Mutations in a nanobody designed against a NusG-like N-terminal domain

The target was a NusG-like N-terminal domain-containing protein from a Psychroflexus species, or possibly a single domain of that protein, with the sequence: MKKILNLKVFWYALHTNSRAEKQVHERLQKQGYESFLPLMTTIKQWSDRKKKVVAPLISSFVFLQATPKDLLAVVKTQGVVGVFKAFRQTRHCSRR

The starting binder was a 118-residue nanobody: QVQLQESGGGLVQAGGSLRLSCAASGSTSSILLRGWYRQAPGKEREFVAAILDGGYTFYADSVKGRFTISRDNAKNTVYLQMNSLKPEDTAVYYCAVFFGGYDPRGYWGQGTQVTVSS

Predicted starting complex, target first:
């Protein structure tokens, strides 16, 4: 039972400290995990100009593709508050 | 390559309800999350709600308890049920979908206008 779960790869939602999403994303990548931080580009309008701003799509969340065994290390990553439920088992994906 | 079609916007009195739909077509099997965002005149686009492939949902504090995001996988459609509408909910509502992996950007619909009159 446990060995089968350790061989499977899932997407997880990680709850992060506010404004730490990019740092958590980068730390997870440095540890060799496939993390995903979706971004939203917004154009702010000021009186005489437009400015392009890029921010996390969903504040305080980073998404992670990992095995259940990996979660022990993942939760210790600076800025990670907790792990939300696994969603979607990855198929035909190459590990990086 | 995904195409999004929003529908269900319109004019409604305060306290009323609307249901927005976003039908996705094209390469939809790899969508990791789907969401609704809104932009009022003179304001930044802001998060409203999102749903993950596995069904977990996220809501902005300003809409919790009033809005419900849901999906119909057979129709590749995500919905936003908006109840107890307020004038401050007036905005263009955008559907967006996001894939995991290499591209942090999403695909966005054209938007549908929601106007809540007092």
């Amino acid at each position: 039972m446990k060995k089968i779960l350790n061989l499977k790869v899932f997407w997880y939602a990680l709850h992060t400290n506010s404004r730490a999403e990019k740092q958590v994303h980068e730390r997870l990548q440095k540890q060799g995990y496939e993390s995903f931080l979706p971004l939203m580009t917004t154009i702010k309008q000021w009186s005489d100009r437009k400015k392009k701003v890029v921010a996390p799509l969903i504040s305080s969340f980073v998404f992670l593709q990992a095995t259940p065994k990996d979660l022990l290390a993942v939760v210790k990553t600076q800025g990670v508050v907790g792990v939300f439920k696994a969603f979607r088992q990855t198929r035909h994906c190459s590990r990086r | 390559q995904v195409q999004l079609q929003e529908s269900g916007g319109g004019l409604v009195q305060a306290g009323g309800s609307l249901r927005l739909s976003c039908a996705a077509s094209g390469s939809t099997s790899s969508i990791l999350l789907r969401g609704w965002y809104r932009q009022a005149p003179g304001k930044e686009r802001e998060f409203v709600a999102a749903i993950l492939d596995g069904g977990y949902t996220f809501y902005a504090d300003s809409v919790k308890g009033r809005f419900t995001i849901s999906r119909d996988n057979a129709k590749n459609t995500v919905y936003l049920q908006m109840n107890s509408l307020k004038p401050e909910d007036t905005a263009v509502y955008y559907c967006a979908v996001f894939f995991g992996g290499y591209d942090p950007r999403g695909y966005w619909g054209q938007g549908t206008q929601v106007t809540v009159s007092s």

The site was a largely hydrophobic surface of strands and loops, including target W11, F36, M40, L57, I58, F61, F63, F84 and F87, along with the positively charged K44 and R88. The starting nanobody met it with all three binding loops (CDR1 to CDR3) and part of its framework. Residues are numbered sequentially along each chain, not by an antibody scheme, and all mutations were in the binder. Both the structures and the binding outcomes came from prediction, not measurement.

In trial 1, the L32K/Y56T/P104G variant was built from the starting design and was predicted to be much the weaker binder. Binder L32 had rested against target W11, F36 and F87, and binder Y56 against F84, while P104 in CDR3 had shared a backbone hydrogen bond with target L39. The variant could not be placed reliably. A charged lysine among aromatic rings was a plausible cause, although the three mutations were not separated.

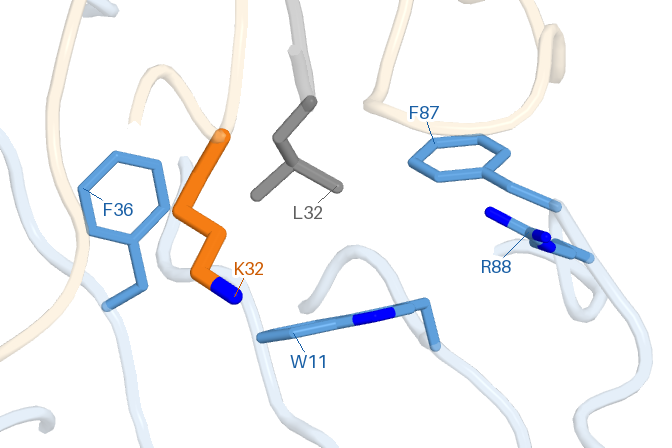
Binder L32K near target W11, F36 and F87, with the old side chain in gray, the new one in orange and target residues in blue. Dashes in these pictures mark polar contacts in a single prediction; the discussion ignores those that don't recur across predictions.

In trial 2, L52F/F58Y/Y102G appeared to impair predicted binding severely. In CDR2, L52 had contacted target F63 and F87, and F58 had contacted target I58 and F61. Y102 in CDR3 had only grazed target R96. No dependable complex emerged. A phenyl ring may have been too bulky at position 52, but the other mutations could also have contributed.

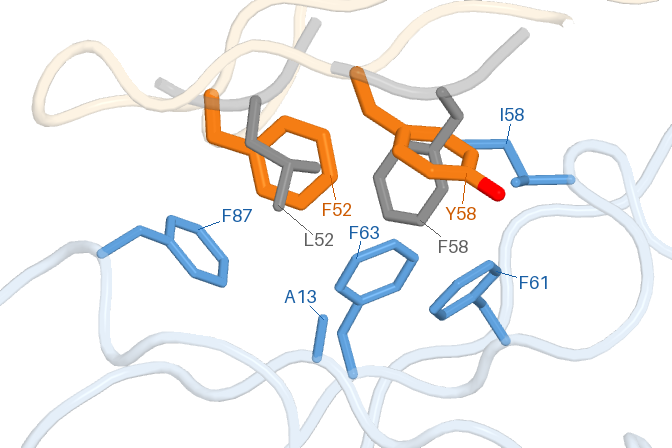
Binder L52F and F58Y with target I58, F61, F63 and F87.

In trial 3, the model suggested that L52F/G54D/F99D left affinity far lower than before, with no credible binding arrangement. The leucine facing target F63 and F87 was again enlarged. Binder G54, which had lightly touched target F87, acquired a charged side chain, while binder F99 had held no lasting contact. The two CDR2 mutations were therefore the likelier causes.

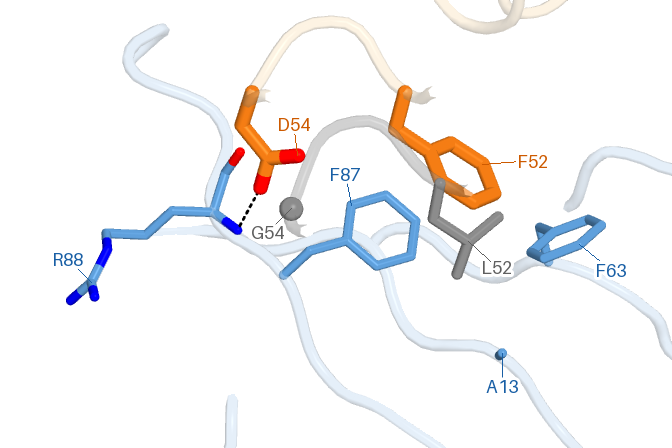
Binder L52F and G54D with target F63, F87 and R88.

In trial 4, the G54Q variant was computed to be a far worse binder than the starting design. Replacing this one glycine beside target F87 was enough to leave the complex unresolved. The CDR2 loop may have lacked room for a side chain there, or needed a backbone shape that glycine adopts most easily. Either reading would also fit G54D in the preceding trial.

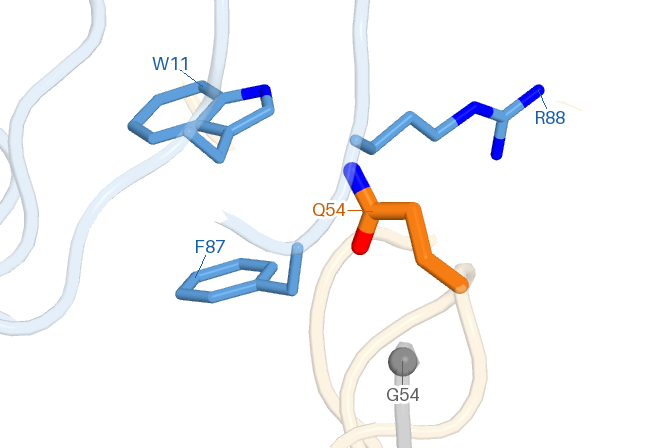
Binder G54Q with target W11, F87 and R88.

In trial 5, F58Y/F99D/G106N probably bound better than the starting design, according to the prediction. Binder Y58 kept the contacts with target I58 and F61, and binder D99, like the phenylalanine before it, had no stable partner. In CDR3, N106 hydrogen-bonded to the backbone of target L39 and lay against L57, where glycine had made no regular contact.

The nanobody also shifted. Binder L32 and F98 gained target F63 while giving up F36 and L57, respectively, binder R45 left target M40, and the backbone of binder G100 formed a hydrogen bond to target W11. The new amide at 106 offered the most direct explanation, although it was not tested alone. This variant became the best design so far.

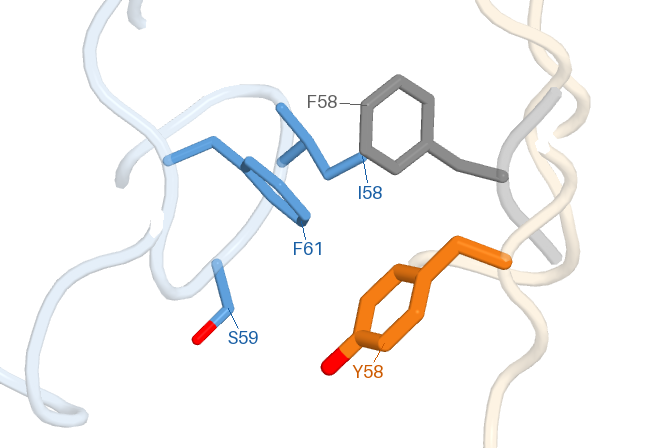
Binder F58Y with target I58, S59 and F61.

In trial 6, the S29Y/L32G/F98W variant was built from that design and was predicted to be the weaker binder by a wide margin. Binder S29 had bonded through its backbone to target R88, L32 had leaned on target W11 and F63, and F98 on target P38 and F63. The variant had no reliable placement. Glycine may have left a hydrophobic gap, and the larger tryptophan may have crowded the same patch.

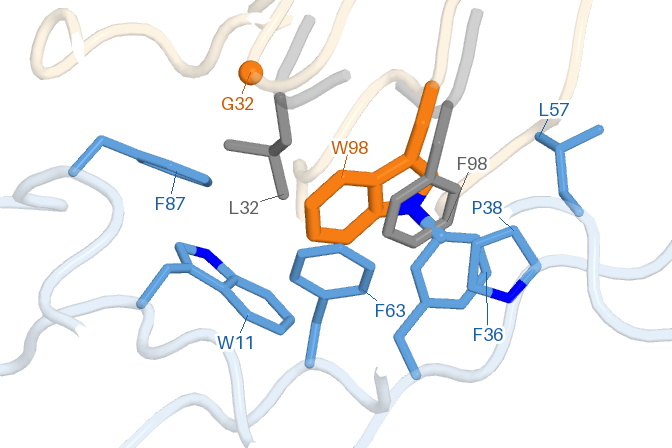
Binder F98W and L32G with target W11, P38 and F63.

In trial 7, S30G/N106D appeared to weaken modelled binding greatly, leaving no well-defined complex. Binder S30 in CDR1 had only brushed target R88, whereas N106 had bonded to the backbone of target L39 and touched L57. Aspartate resembles asparagine in shape but lacks its hydrogen-bond donor, so it may have broken that bond while placing a charge beside a leucine.

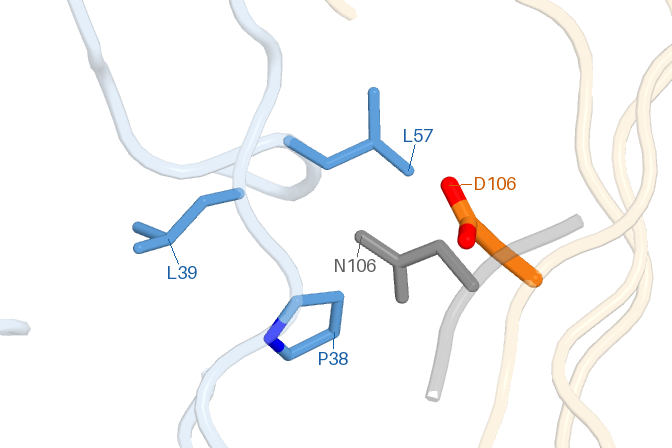
Binder N106D with target P38, L39 and L57.

In trial 8, the model suggested that Y58F/Y102G/P104G left affinity much lower than before. Binder Y58, beside target I58 and F61, reverted to a residue that had made the same contacts, and binder Y102 had no persistent partner. P104, however, had by this stage come to lie against target W11 and F36. No trustworthy structure resulted, possibly because two glycines loosened CDR3 and removed the proline ring from those aromatics.

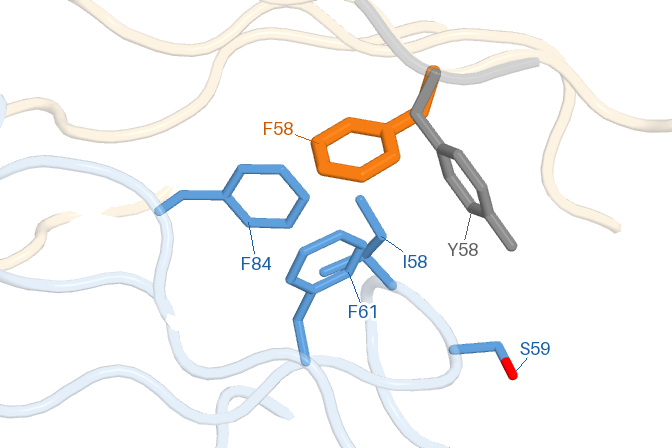
Binder Y58F, overlaid on the earlier design's pose, with target I58, F61 and F84.

In trial 9, the S29E/L52E/D53S variant was expected to be a much worse binder than the best design so far, and its position on the target was uncertain. L52E put a carboxylate where leucine had met target F63 and F87. D53S removed the charge that had formed a salt bridge with target R88. Either could have been costly, while the bond from binder S29 to R88 used the backbone and presumably depended less on the side chain.

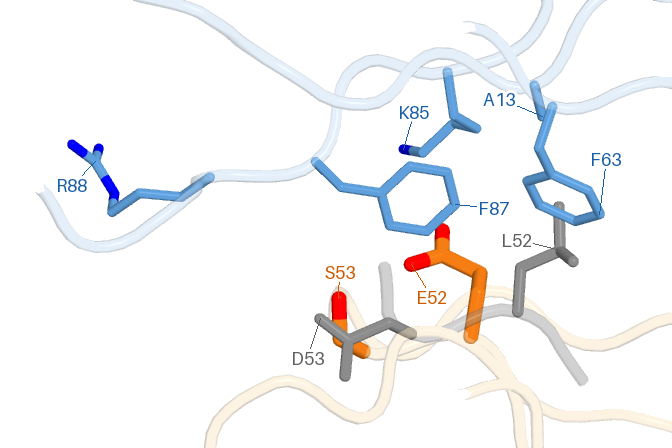
Binder L52E and D53S with target F63, F87 and R88.

In trial 10, modelling indicated that F98H/N106D probably bound far worse than the best design so far. Histidine offered a smaller, more polar ring where F98 had covered target P38 and F63, and aspartate again replaced the amide bonded to target L39. Both CDR3 anchors may have suffered, but no convincing complex was available to show this.

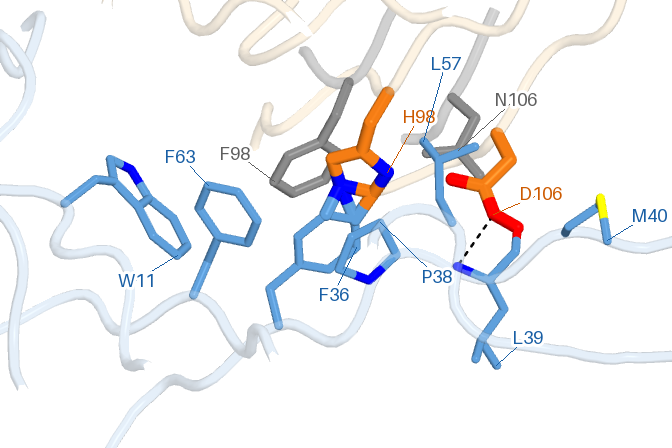
Binder F98H and N106D with target P38, L39, L57 and F63.

In trial 11, the G100D variant was built from the best design so far and was computed to be by far the weaker binder. The backbone of G100 had hydrogen-bonded to target W11, and the variant found no clear binding position. Because this mutation stood alone, it suggested that the close approach of CDR3 to the tryptophan could not accommodate added bulk, charge or backbone restriction.

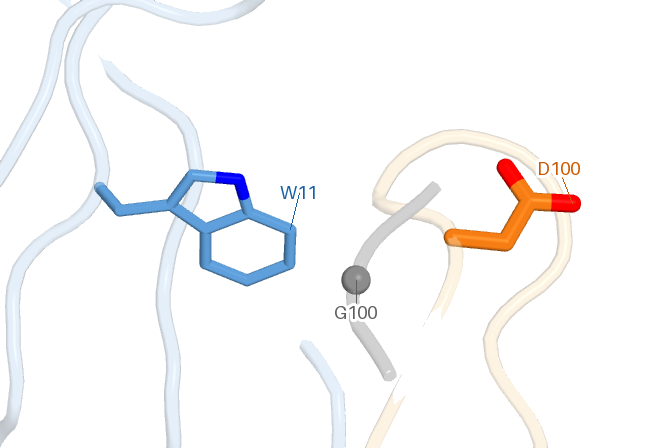
Binder G100D with target W11.

In trial 12, S30G appeared to have essentially no effect on predicted binding. The marginal contact with target R88 disappeared, and framework E44 picked up target T42. The serine thus seemed dispensable, which pointed to N106D as the damaging mutation in trial 7. S30G was not carried forward.

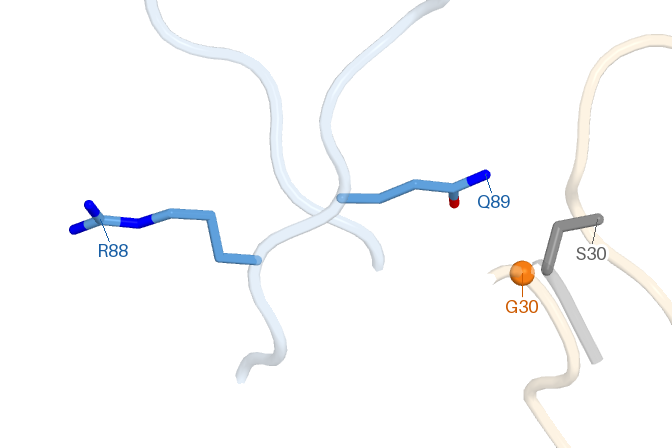
Binder S30G with target R88 and Q89.

In trial 13, the model suggested that Y56D/F98L/G100A left affinity far below its previous level, without a settled complex. The binder lost the ring at 56 that had met target F61 and F84, and the ring at 98 that had met P38 and F63. Alanine also added a methyl group at the glycine bonded to target W11. Any of the three could have accounted for the loss.

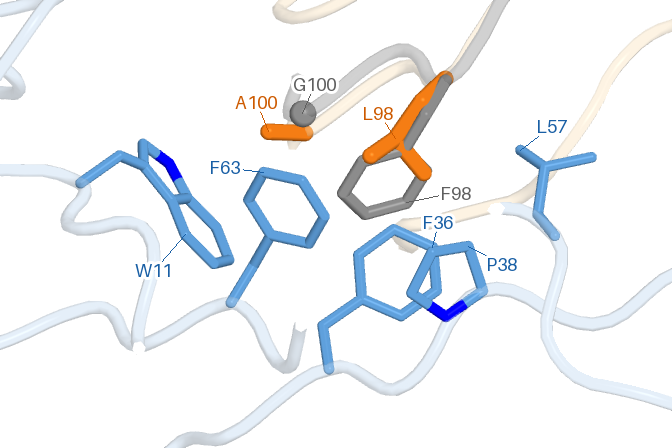
Binder F98L and G100A with target W11, P38 and F63.

In trial 14, the L32I/L52V/Y58V variant was predicted to be a far worse binder than the best design so far and could not be positioned with confidence. Binder L32 and L52 had both touched target F63, along with W11 and F87, respectively, and Y58 had touched target I58 and F61. All three replacements were hydrophobic but branched next to the backbone, and both valines were shorter than the residues they replaced. Reach and shape therefore seemed to matter as well as hydrophobicity.

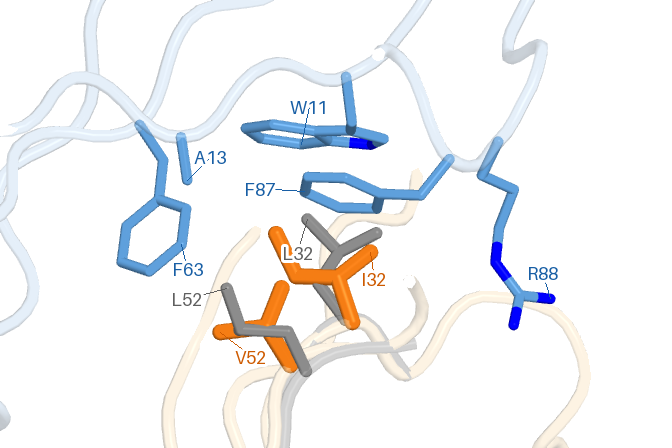
Binder L32I and L52V with target W11, F63 and F87.

In trial 15, R34Y/D103S probably bound better than the best design so far, as modelled. Neither position 34 in CDR1 nor 103 in CDR3 engaged the target consistently, before or after. Elsewhere, binder L52 exchanged target F87 for F61. The contacts did not explain the gain, although removing two charges may have altered how the loops sat. Both mutations were carried forward.

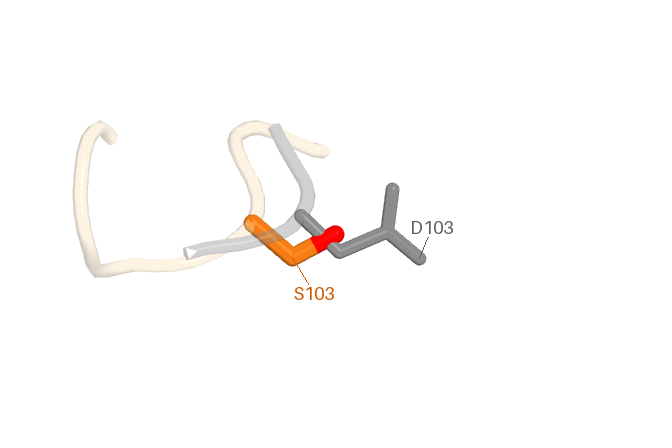
Binder D103S, with no target residue near enough to be drawn.

In trial 16, the A50Y/G100R variant was built from this updated design and was predicted to be much the weaker binder. A50 in CDR2 had just reached target I58, and G100 had retained its backbone bond to target W11. Two very small residues became large ones, and no secure fit was found. Crowding was plausible at either site, and the result agreed with the earlier replacements of G100.

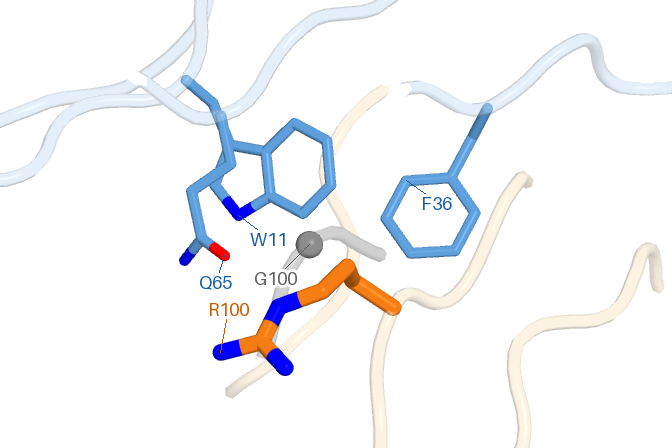
Binder G100R with target W11, F36 and Q65.

In trial 17, Y58L appeared to improve predicted binding. By this stage binder Y58 lay against target I58 alone, whereas leucine contacted both I58 and F61. An aromatic ring was evidently unnecessary here. Leucine may have fitted the two nonpolar side chains more closely, with more reach than the valine included in trial 14. The mutation was kept.

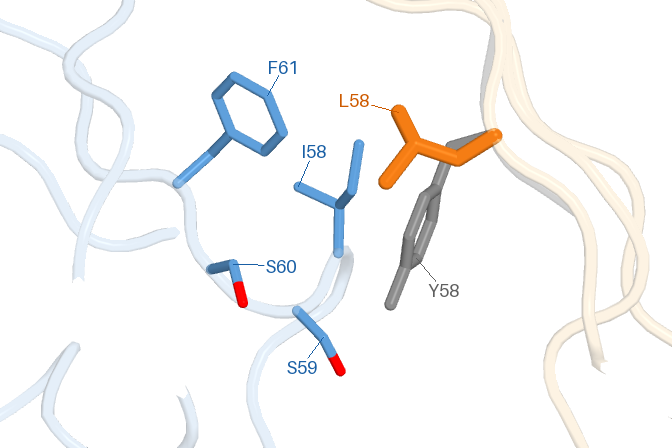
Binder Y58L with target I58, S59 and F61.

In trial 18, the model suggested that Y56H/L58F left affinity much lower than before, and the bound arrangement was unresolved. Histidine replaced the tyrosine against target F61 and F84, and phenylalanine replaced the leucine against I58 and F61. The starting design had accommodated F58, which cast suspicion on the smaller, polar histidine, although disturbing both partners of F61 together may have mattered.

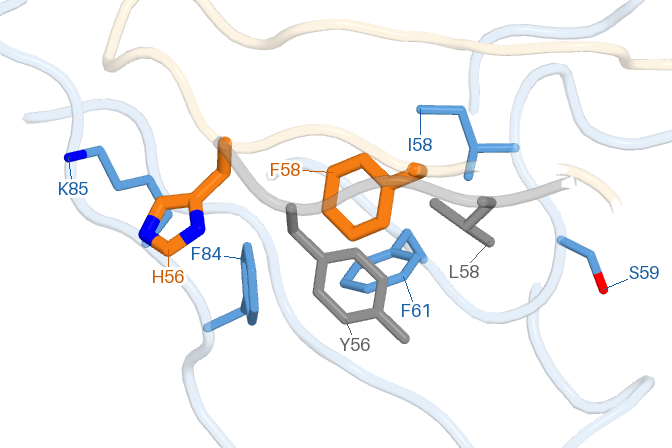
Binder L58F and Y56H with target I58, F61 and F84.

The best design overall came from trial 17 and carried R34Y/F58L/F99D/D103S/G106N. It was predicted to bind far better than the start, with moderate confidence in the interface. Its sequence was: QVQLQESGGGLVQAGGSLRLSCAASGSTSSILLYGWYRQAPGKEREFVAAILDGGYTLYADSVKGRFTISRDNAKNTVYLQMNSLKPEDTAVYYCAVFDGGYSPRNYWGQGTQVTVSS

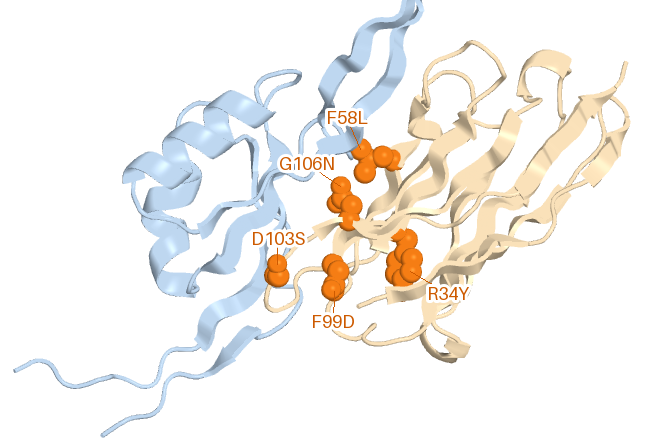
The final complex, with the target in pale blue, the binder in pale orange and side chains that differ from the start as orange spheres.

Overall, the predictions favored well-fitted hydrophobic side chains across the target's aromatic surface. Binder leucines 32, 33, 52 and 58 together covered target W11, I58, F61, F63 and F87. The rings of binder Y56, F98 and P104 met target F61 and F84, P38 and F63, and W11 and F36, respectively, while framework Y37 and W108, which were never varied, covered target M40 and L57. The favored polar anchors were an amide at binder 106 for the target L39 backbone, an acid at 53 and the backbone of 29 for target R88, and a glycine backbone at 100 for target W11.

The predictions argued most directly against replacing binder G54 or G100 and against aspartate at 106. Combined mutations also suggested avoiding charge, shortening or extra bulk at 32 and 52, and keeping the original rings at 56, 98 and 104.